# Nanobody mutants against an alpha-L-rhamnosidase C-terminal domain

The target is the alpha-L-rhamnosidase C-terminal domain-containing protein of Companilactobacillus kimchii.

Target sequence: MVENIGGLSPIDPGYRKFKVVIPNDSRFSSSKLNYQSSNGLIKVNWKRVADKLMVQIHVPFNTTAQLIIKRKIKELGSGDYEFNV

Starting nanobody, numbered sequentially along the chain: QVQLVESGGGLVQAGGSLRLSCAASGRTFSDYGFGWFRQAQGKEREFVATISLFDGRPYYTNSVKGRFTISRDDATNTVYLQMNSLKPEDTAIYYCAAFPASDIVPISDEGDYDYWGQGTQVTVSS

The predicted pose of the binder on its target:
């Protein structure tokens, strides 16, 4: 069974490497996800404000995220990220 | 591009207060994230504070929590750092810095801020 929680899914066991899909569907206005993996807390929050999609992501220490947003793929090392698209 | 100019630094007694200002010109806050960094003599530059692009919540390094307050004024495109209860270890050059809000970069790492002011000296005497 493939685990997919709000656009979050593992690539490596324990979410050492994981995938984050931010939906490109205007019917959804926001999402707040905190997931405690065996390798640390993953935070994925986003919201639409006017014509911008605002995103906040926490990638745990010694983990890597593959972010998929608006048909773009970006690899993120550990850290805290905030950006608009 | 954005241009950043800090002001408000100076000499102050321990326990005193200063308010730093960072005037941003060119583009406004809606295009950038902002942070304050500081560098003491002989030390690496360190993160001090930022305002979340996401929810407007402030973030601080642990050594300044409860004493420093970051804020912004959209009408004047200015970011402030109110520094209360100053200690001699707060002595440093303080820098305002910015990164494009469209960049997907870590917000607490100085290496990811693209635009920097000239810095303003804060000296806290004991």
């Amino acid at each position: 069974m493939v685990e997919n929680i709000g656009g979050l899914s593992p690539i490596d066991p324990g979410y050492r490497k994981f995938k984050v899909v931010i939906p490109n569907d205007s019917r959804f206005s926001s999402s707040k996800l905190n997931y405690q993996s065996s390798n640390g807390l993953i935070k994925v929050n986003w919201k639409r404000v006017a014509d911008k999609l605002m995103v906040q992501i926490h990638v745990p220490f010694n983990t890597t995220a593959q972010l998929i947003i608006k048909r773009k793929i970006k690899e993120l090392g550990s850290g805290d990220y905030e950006f608009n698209v | 591009q954005v241009q950043l100019v800090e002001s408000g630094g100076g000499l102050v007694q321990a326990g005193g207060s200063l308010r730093l200002s960072c005037a941003a010109s060119g583009r406004t806050f809606s295009d950038y994230g902002f942070g304050w960094f500081r560098q003491a003599q002989g030390k690496e530059r360190e993160f001090v504070a930022t305002i979340s692009l996401f929810d407007g919540r402030p973030y601080y390094t642990n050594s300044v929590k409860g004493r420093f307050t970051i804020s912004r004024d959209d009408a004047t495109n200015t970011v402030y750092l109110q520094m209360n209860s100053l200690k001699p270890e707060d002595t440093a050059i303080y820098y305002c810095a910015a990164f494009p809000a469209s960049d997907i970069v870590p917000i607490s790492d100085e290496g990811d801020y693209d635009y920097w002011g000239q810095g303003t000296q804060v000296t806290v005497s004991s």

All structures and binding effects here are model predictions, not experimental findings.

## The CDR3 loop

Checked Pro106 to Ala in silico; it looks like a binder upgrade. Ala rests against target Tyr81 just as Pro does. Nearby, binder Val105 gains a backbone-to-backbone hydrogen bond with target Glu82, while binder Ile104 loses contact with target Leu67. Removing the ring may let the loop line up better with the target strand. This mutant becomes the parent.

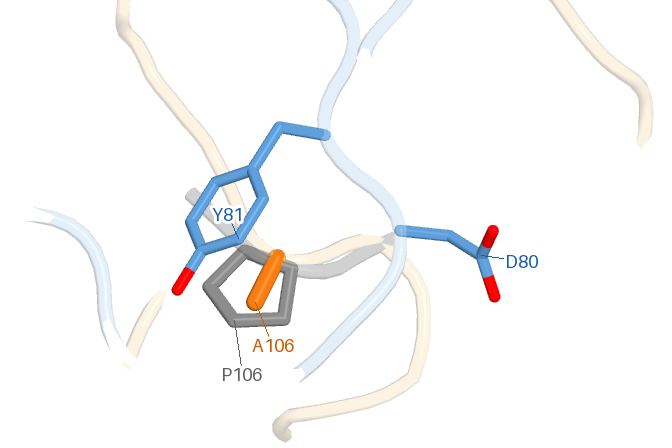
Pro106 to Ala beside target Asp80 and Tyr81, with the old side chain gray, the new one orange and target residues blue. In every panel, a dashed line is a polar contact in that particular model; some don't hold up in repeat predictions, and the text doesn't count them.

In our computational screen, Phe99 to Tyr is predicted to leave binding about the same. Either ring only grazes target Glu82, so the added hydroxyl seems to find no useful partner. A salt bridge between binder Asp31 and target Lys52 disappears at no evident cost. The parent keeps Phe99.

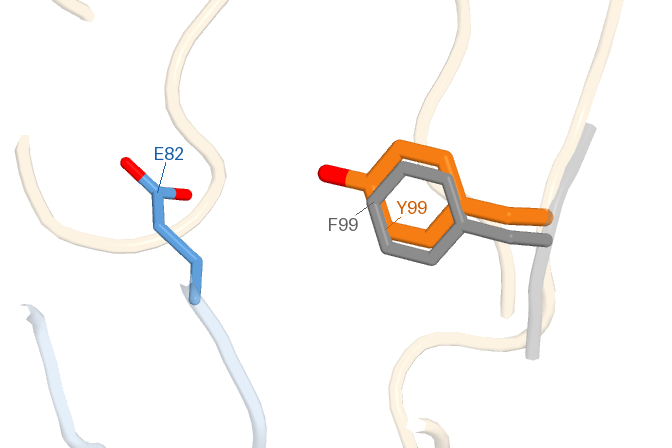
Phe99 to Tyr, with target Glu82.

Looked at Pro100 to Asn today. Predicted call: enhances binding. Neither residue makes lasting contact with the target, and binder Tyr59 loses its hydrogen bond to target Gln56, so the contacts do not explain the gain. Asn100 joins Ala106 in the parent.

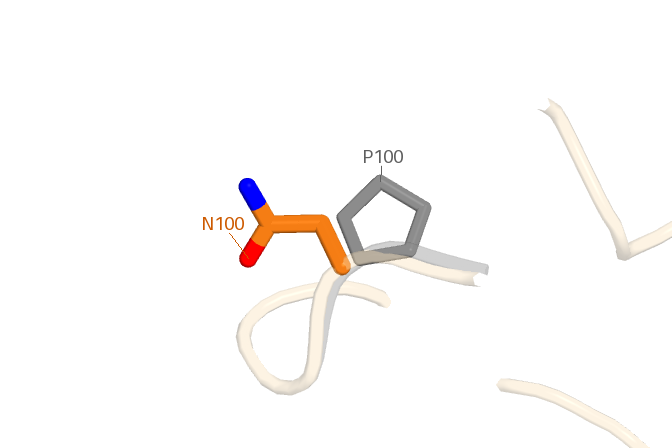
Pro100 to Asn, with no target residue close enough to draw.

Think of Ile104 to Leu as a neutral mutation for predicted binding. Ile lies against target Lys74 and Phe83; Leu keeps Phe83 and trades Lys74 for Leu76 and Tyr81. Binder Ser52 also gains a hydrogen bond to target Gln56. This largely hydrophobic patch appears to accept either aliphatic shape. Ile104 stays.

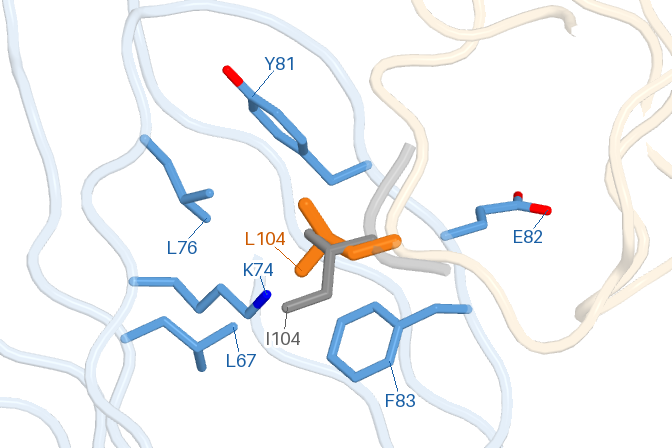
Ile104 to Leu among target Leu67, Lys74, Leu76, Tyr81 and Phe83.

## CDR2 and the patch around binder position 104

The Ser52 to Asn mutant's modelled grip on the target is far looser than the parent's. The small hydroxyl of Ser52, in CDR2, hydrogen-bonds to target Glu82. With Asn, the model cannot place the binder reliably, leaving no new contacts to read. Asn can also donate hydrogen bonds, so its extra bulk or different geometry may be the problem. Ser52 is retained.

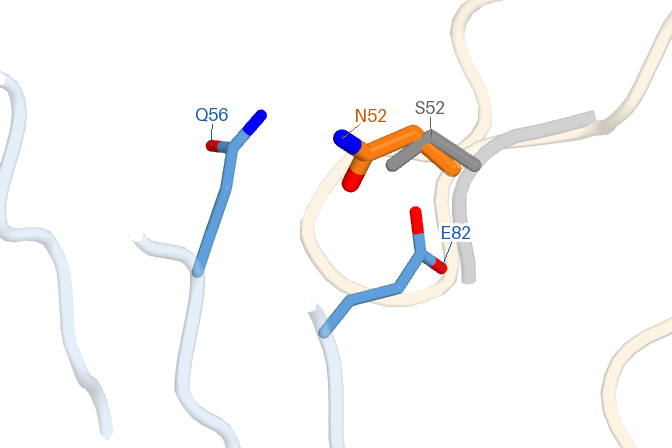
Ser52 to Asn, with target Gln56 and Glu82.

Phe54 to Ser in the binder is expected to lower affinity sharply. The CDR2 phenyl ring spans neighboring target strands, touching Asn45, Trp46 and Lys47 on one and Met54, Val55 and Gln56 on the other, while its backbone hydrogen-bonds to Lys47. The mutant has no trustworthy bound arrangement. A small polar side chain presumably leaves this broad surface uncovered, and the mutation is dropped.

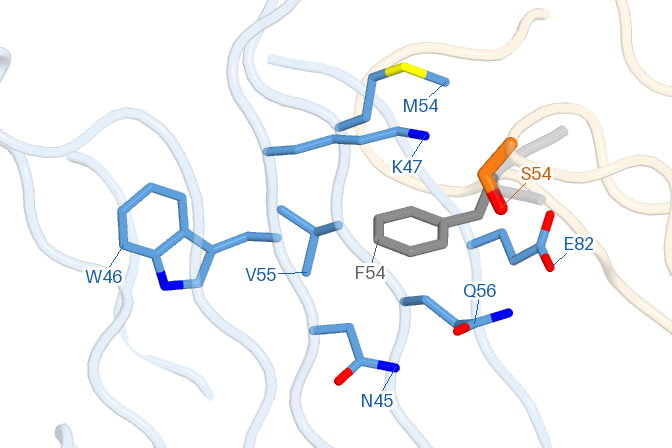
Phe54 to Ser laid onto the parent's pose, with target Asn45 to Lys47 and Met54 to Gln56.

Checked Tyr59 to Leu in silico; it looks like a wash. In this parent, the CDR2 tyrosine only brushes target Gln56, Asp80 and Glu82, and Leu makes no persistent contact. There seems to be little here to lose. The parent keeps Tyr59.

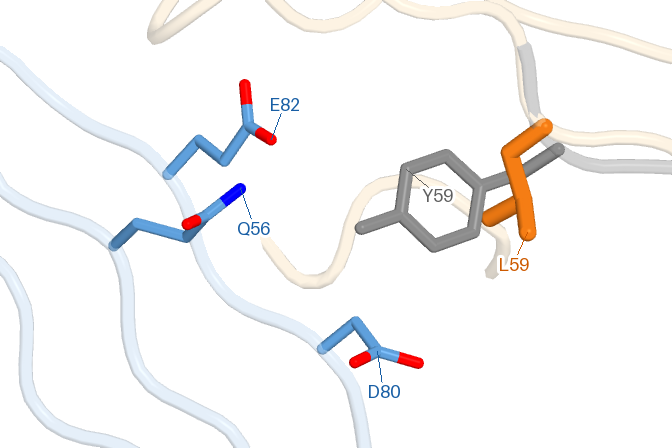
Tyr59 to Leu, with target Gln56, Asp80 and Glu82.

In our computational screen, Ile104 to Gln is predicted to weaken binding greatly. The parent's Ile sits against target Lys74 and Phe83, whereas the mutant's placement is uncertain. Since Leu is tolerated and Gln is of similar size, the likely cost is putting a polar amide against a nonpolar surface. Gln is not carried forward.

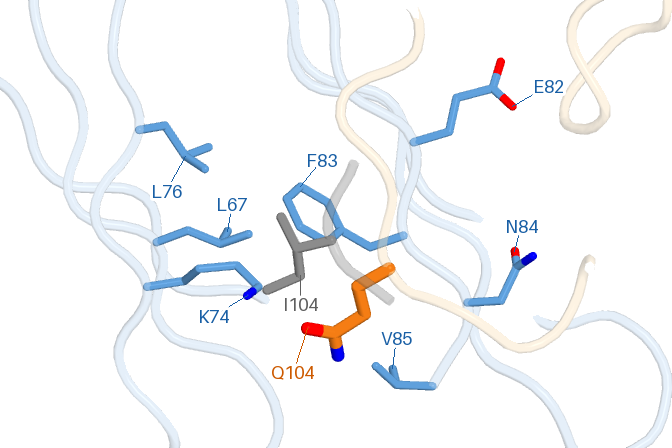
Ile104 to Gln near target Leu67, Lys74, Leu76 and Phe83.

Looked at Phe54 to Val next. Predicted call: greatly reduces binding. As with Ser, no dependable complex emerges. Val is hydrophobic, but it is short and branched, and probably cannot cover both target strands as the flat ring does. Nonpolar character alone appears insufficient, so Phe54 stays.

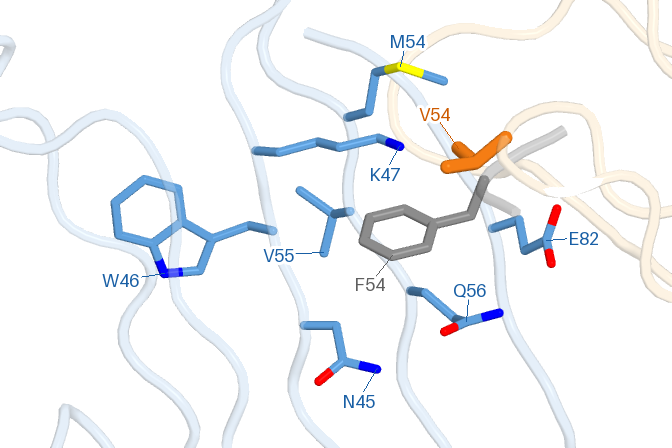
Phe54 to Val laid onto the parent's pose, with target Asn45 to Lys47 and Met54 to Gln56.

Think of Asp55 to Phe as a downgrade to predicted binding. Asp, in CDR2, only skims target Gln56, while the new ring settles against target Lys47, Met54, Val55 and Gln56. Binder Phe54 gives up its packing against target Asn45, Trp46 and Lys47 and picks up target Asn84. Binder Tyr59 gains hydrogen bonds to target Gln56 and Glu82. The adjacent rings seem to compete for one surface, and displacing Phe54 may cost more than the added contacts return. Asp55 remains.

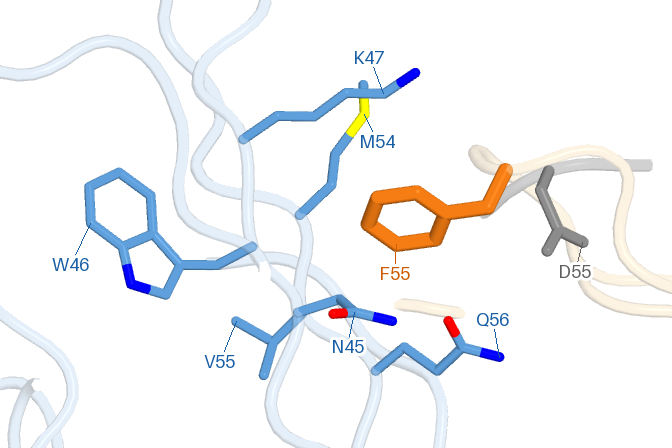
Asp55 to Phe, with target Asn45 to Lys47 and Met54 to Gln56.

The Phe54 to Pro mutant's computed grip is much looser than the parent's. The model settles on no reliable binding mode. Pro lacks the aromatic face that covers the target strands, and it also constrains the backbone. Because Ser and Val fare as poorly, the missing phenyl ring is the simplest shared explanation. The parent is unchanged.

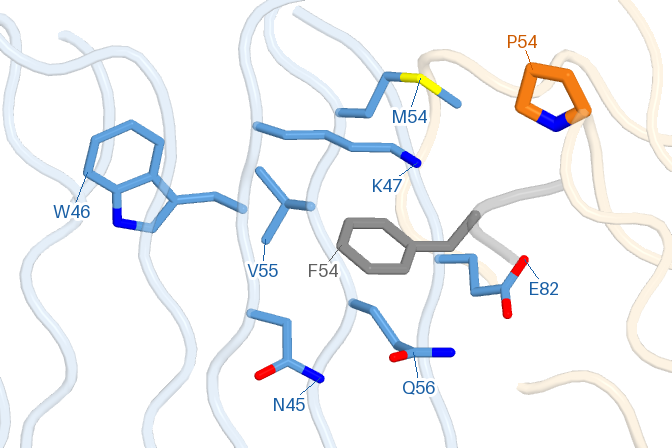
Phe54 to Pro laid onto the parent's pose, with target Asn45 to Lys47 and Met54 to Gln56.

Ile104 to Tyr in the binder is expected to lower affinity steeply. No convincing complex is available to compare with Ile's contacts at target Lys74 and Phe83. Tyr may be too bulky, or its hydroxyl too polar, for the site. Together with Leu and Gln, this suggests a preference for a medium-sized aliphatic side chain. Ile104 is kept.

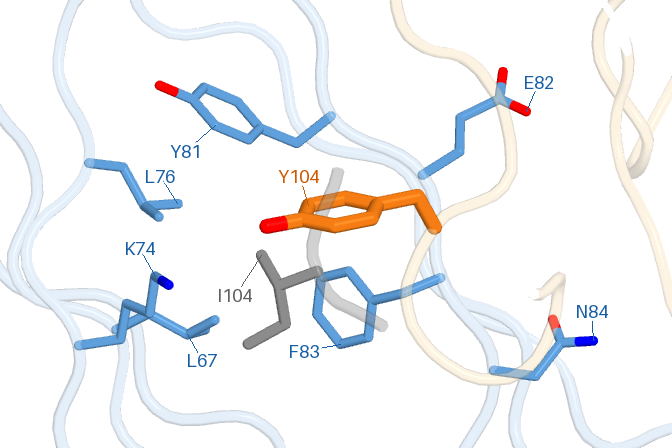
Ile104 to Tyr laid onto the parent's pose, with target Leu67, Lys74, Leu76, Tyr81 and Phe83.

## Along the target's C-terminal strand

Checked Ala101 to Pro in silico; it looks like a large binder upgrade. This CDR3 position keeps its backbone-to-backbone hydrogen bond with target Asn84, and the ring adds packing against target Phe83 and Asn84. Binder Ser52 and Tyr59 both gain hydrogen bonds to target Gln56, and binder Ile104 reaches target Tyr81. Pro plausibly supplies nonpolar surface while holding the loop in a shape that suits the strand. Pro101 enters the parent alongside Asn100 and Ala106.

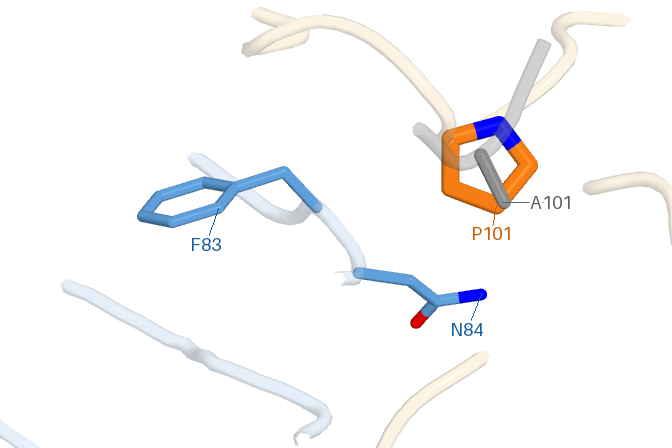
Ala101 to Pro, with target Phe83 and Asn84.

In our computational screen, Ala106 to Arg is predicted to strengthen binding. Arg preserves the contact with target Tyr81 and adds a hydrogen bond to the backbone of target Ser78, in a loop. Pro, Ala and Arg all touch Tyr81, so the gain probably comes from the long side chain delivering a donor to Ser78. Arg106 is carried forward.

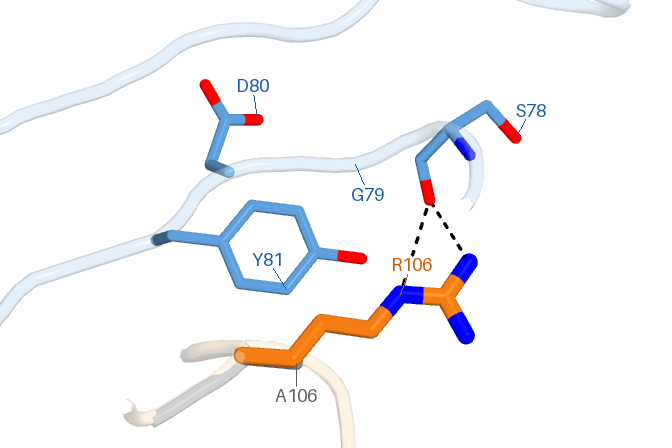
Ala106 to Arg, with target Ser78, Gly79, Asp80 and Tyr81.

Looked at Pro101 to Arg. Predicted call: reduces binding by a wide margin. Arg retains both the backbone hydrogen bond and the packing at target Asn84, but loses target Phe83. Contacts the parent now makes from binder Tyr59 to target Asp80 and from binder Ile104 to target Leu67 also go. Ala and Arg both lack Pro's rigidity and its Phe83 contact, either of which could account for the difference. Pro101 stays.

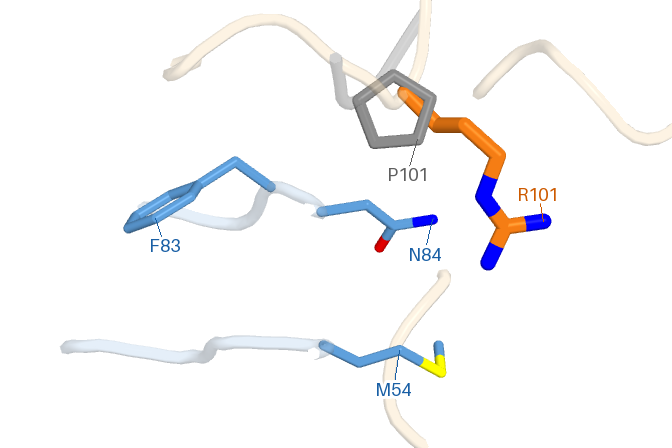
Pro101 to Arg, with target Met54, Phe83 and Asn84.

Think of Tyr59 to Asn as neutral for modelled binding. In the current parent, Tyr hydrogen-bonds to target Gln56 and leans on target Asp80. Asn holds no stable contact, and binder Ile107 also loses its packing against target Glu82. The lost contacts do not explain the even result, but it agrees with the Leu mutant in suggesting that position 59 contributes little. The parent keeps Tyr59.

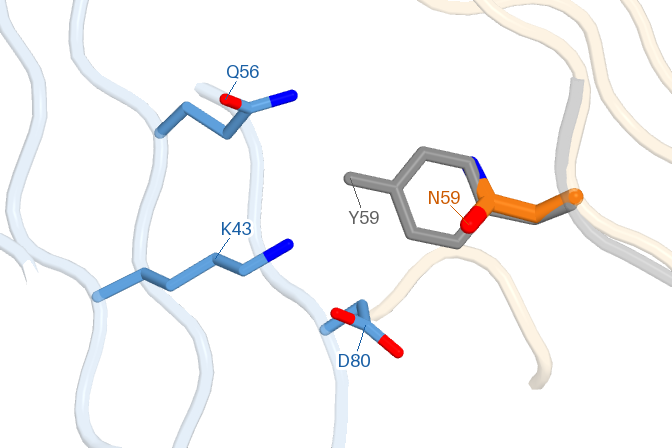
Tyr59 to Asn, with target Lys43, Gln56 and Asp80.

## The whole interface

The best design carries Pro100 to Asn, Ala101 to Pro and Pro106 to Arg, the last reached by way of Ala. It is predicted to bind far better than the starting nanobody, and its interface is modelled with confidence.

Final sequence: QVQLVESGGGLVQAGGSLRLSCAASGRTFSDYGFGWFRQAQGKEREFVATISLFDGRPYYTNSVKGRFTISRDDATNTVYLQMNSLKPEDTAIYYCAAFNPSDIVRISDEGDYDYWGQGTQVTVSS

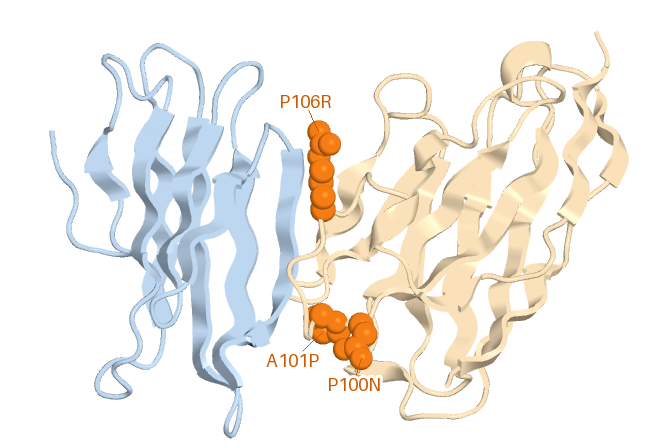
The final complex, with the target pale blue, the binder pale orange and side chains that differ from the start as orange spheres.

The predictions favor a CDR3 that runs along the target's C-terminal strand, with backbone hydrogen bonds from binder positions 101, 105 and 107 to target Asn84, Glu82 and Asp80, respectively. Within that loop they favor Pro at 101 against target Phe83, Ile or Leu at 104 on the hydrophobic patch, and Arg at 106 reaching target Ser78. Asn is preferred to Pro at 100, for reasons the contacts do not reveal.

In CDR2, they favor a small hydrogen-bonding Ser at 52 facing target Glu82 and Gln56, and the broad ring of Phe at 54 lying across the strands that carry target Lys47 and Gln56. Binder position 59 tolerates Leu or Asn, and 99 tolerates Tyr. The changes to avoid, by these predictions, are Asn at 52, smaller nonaromatic residues at 54, a competing ring at 55, Arg at 101, and polar or bulky aromatic side chains at 104.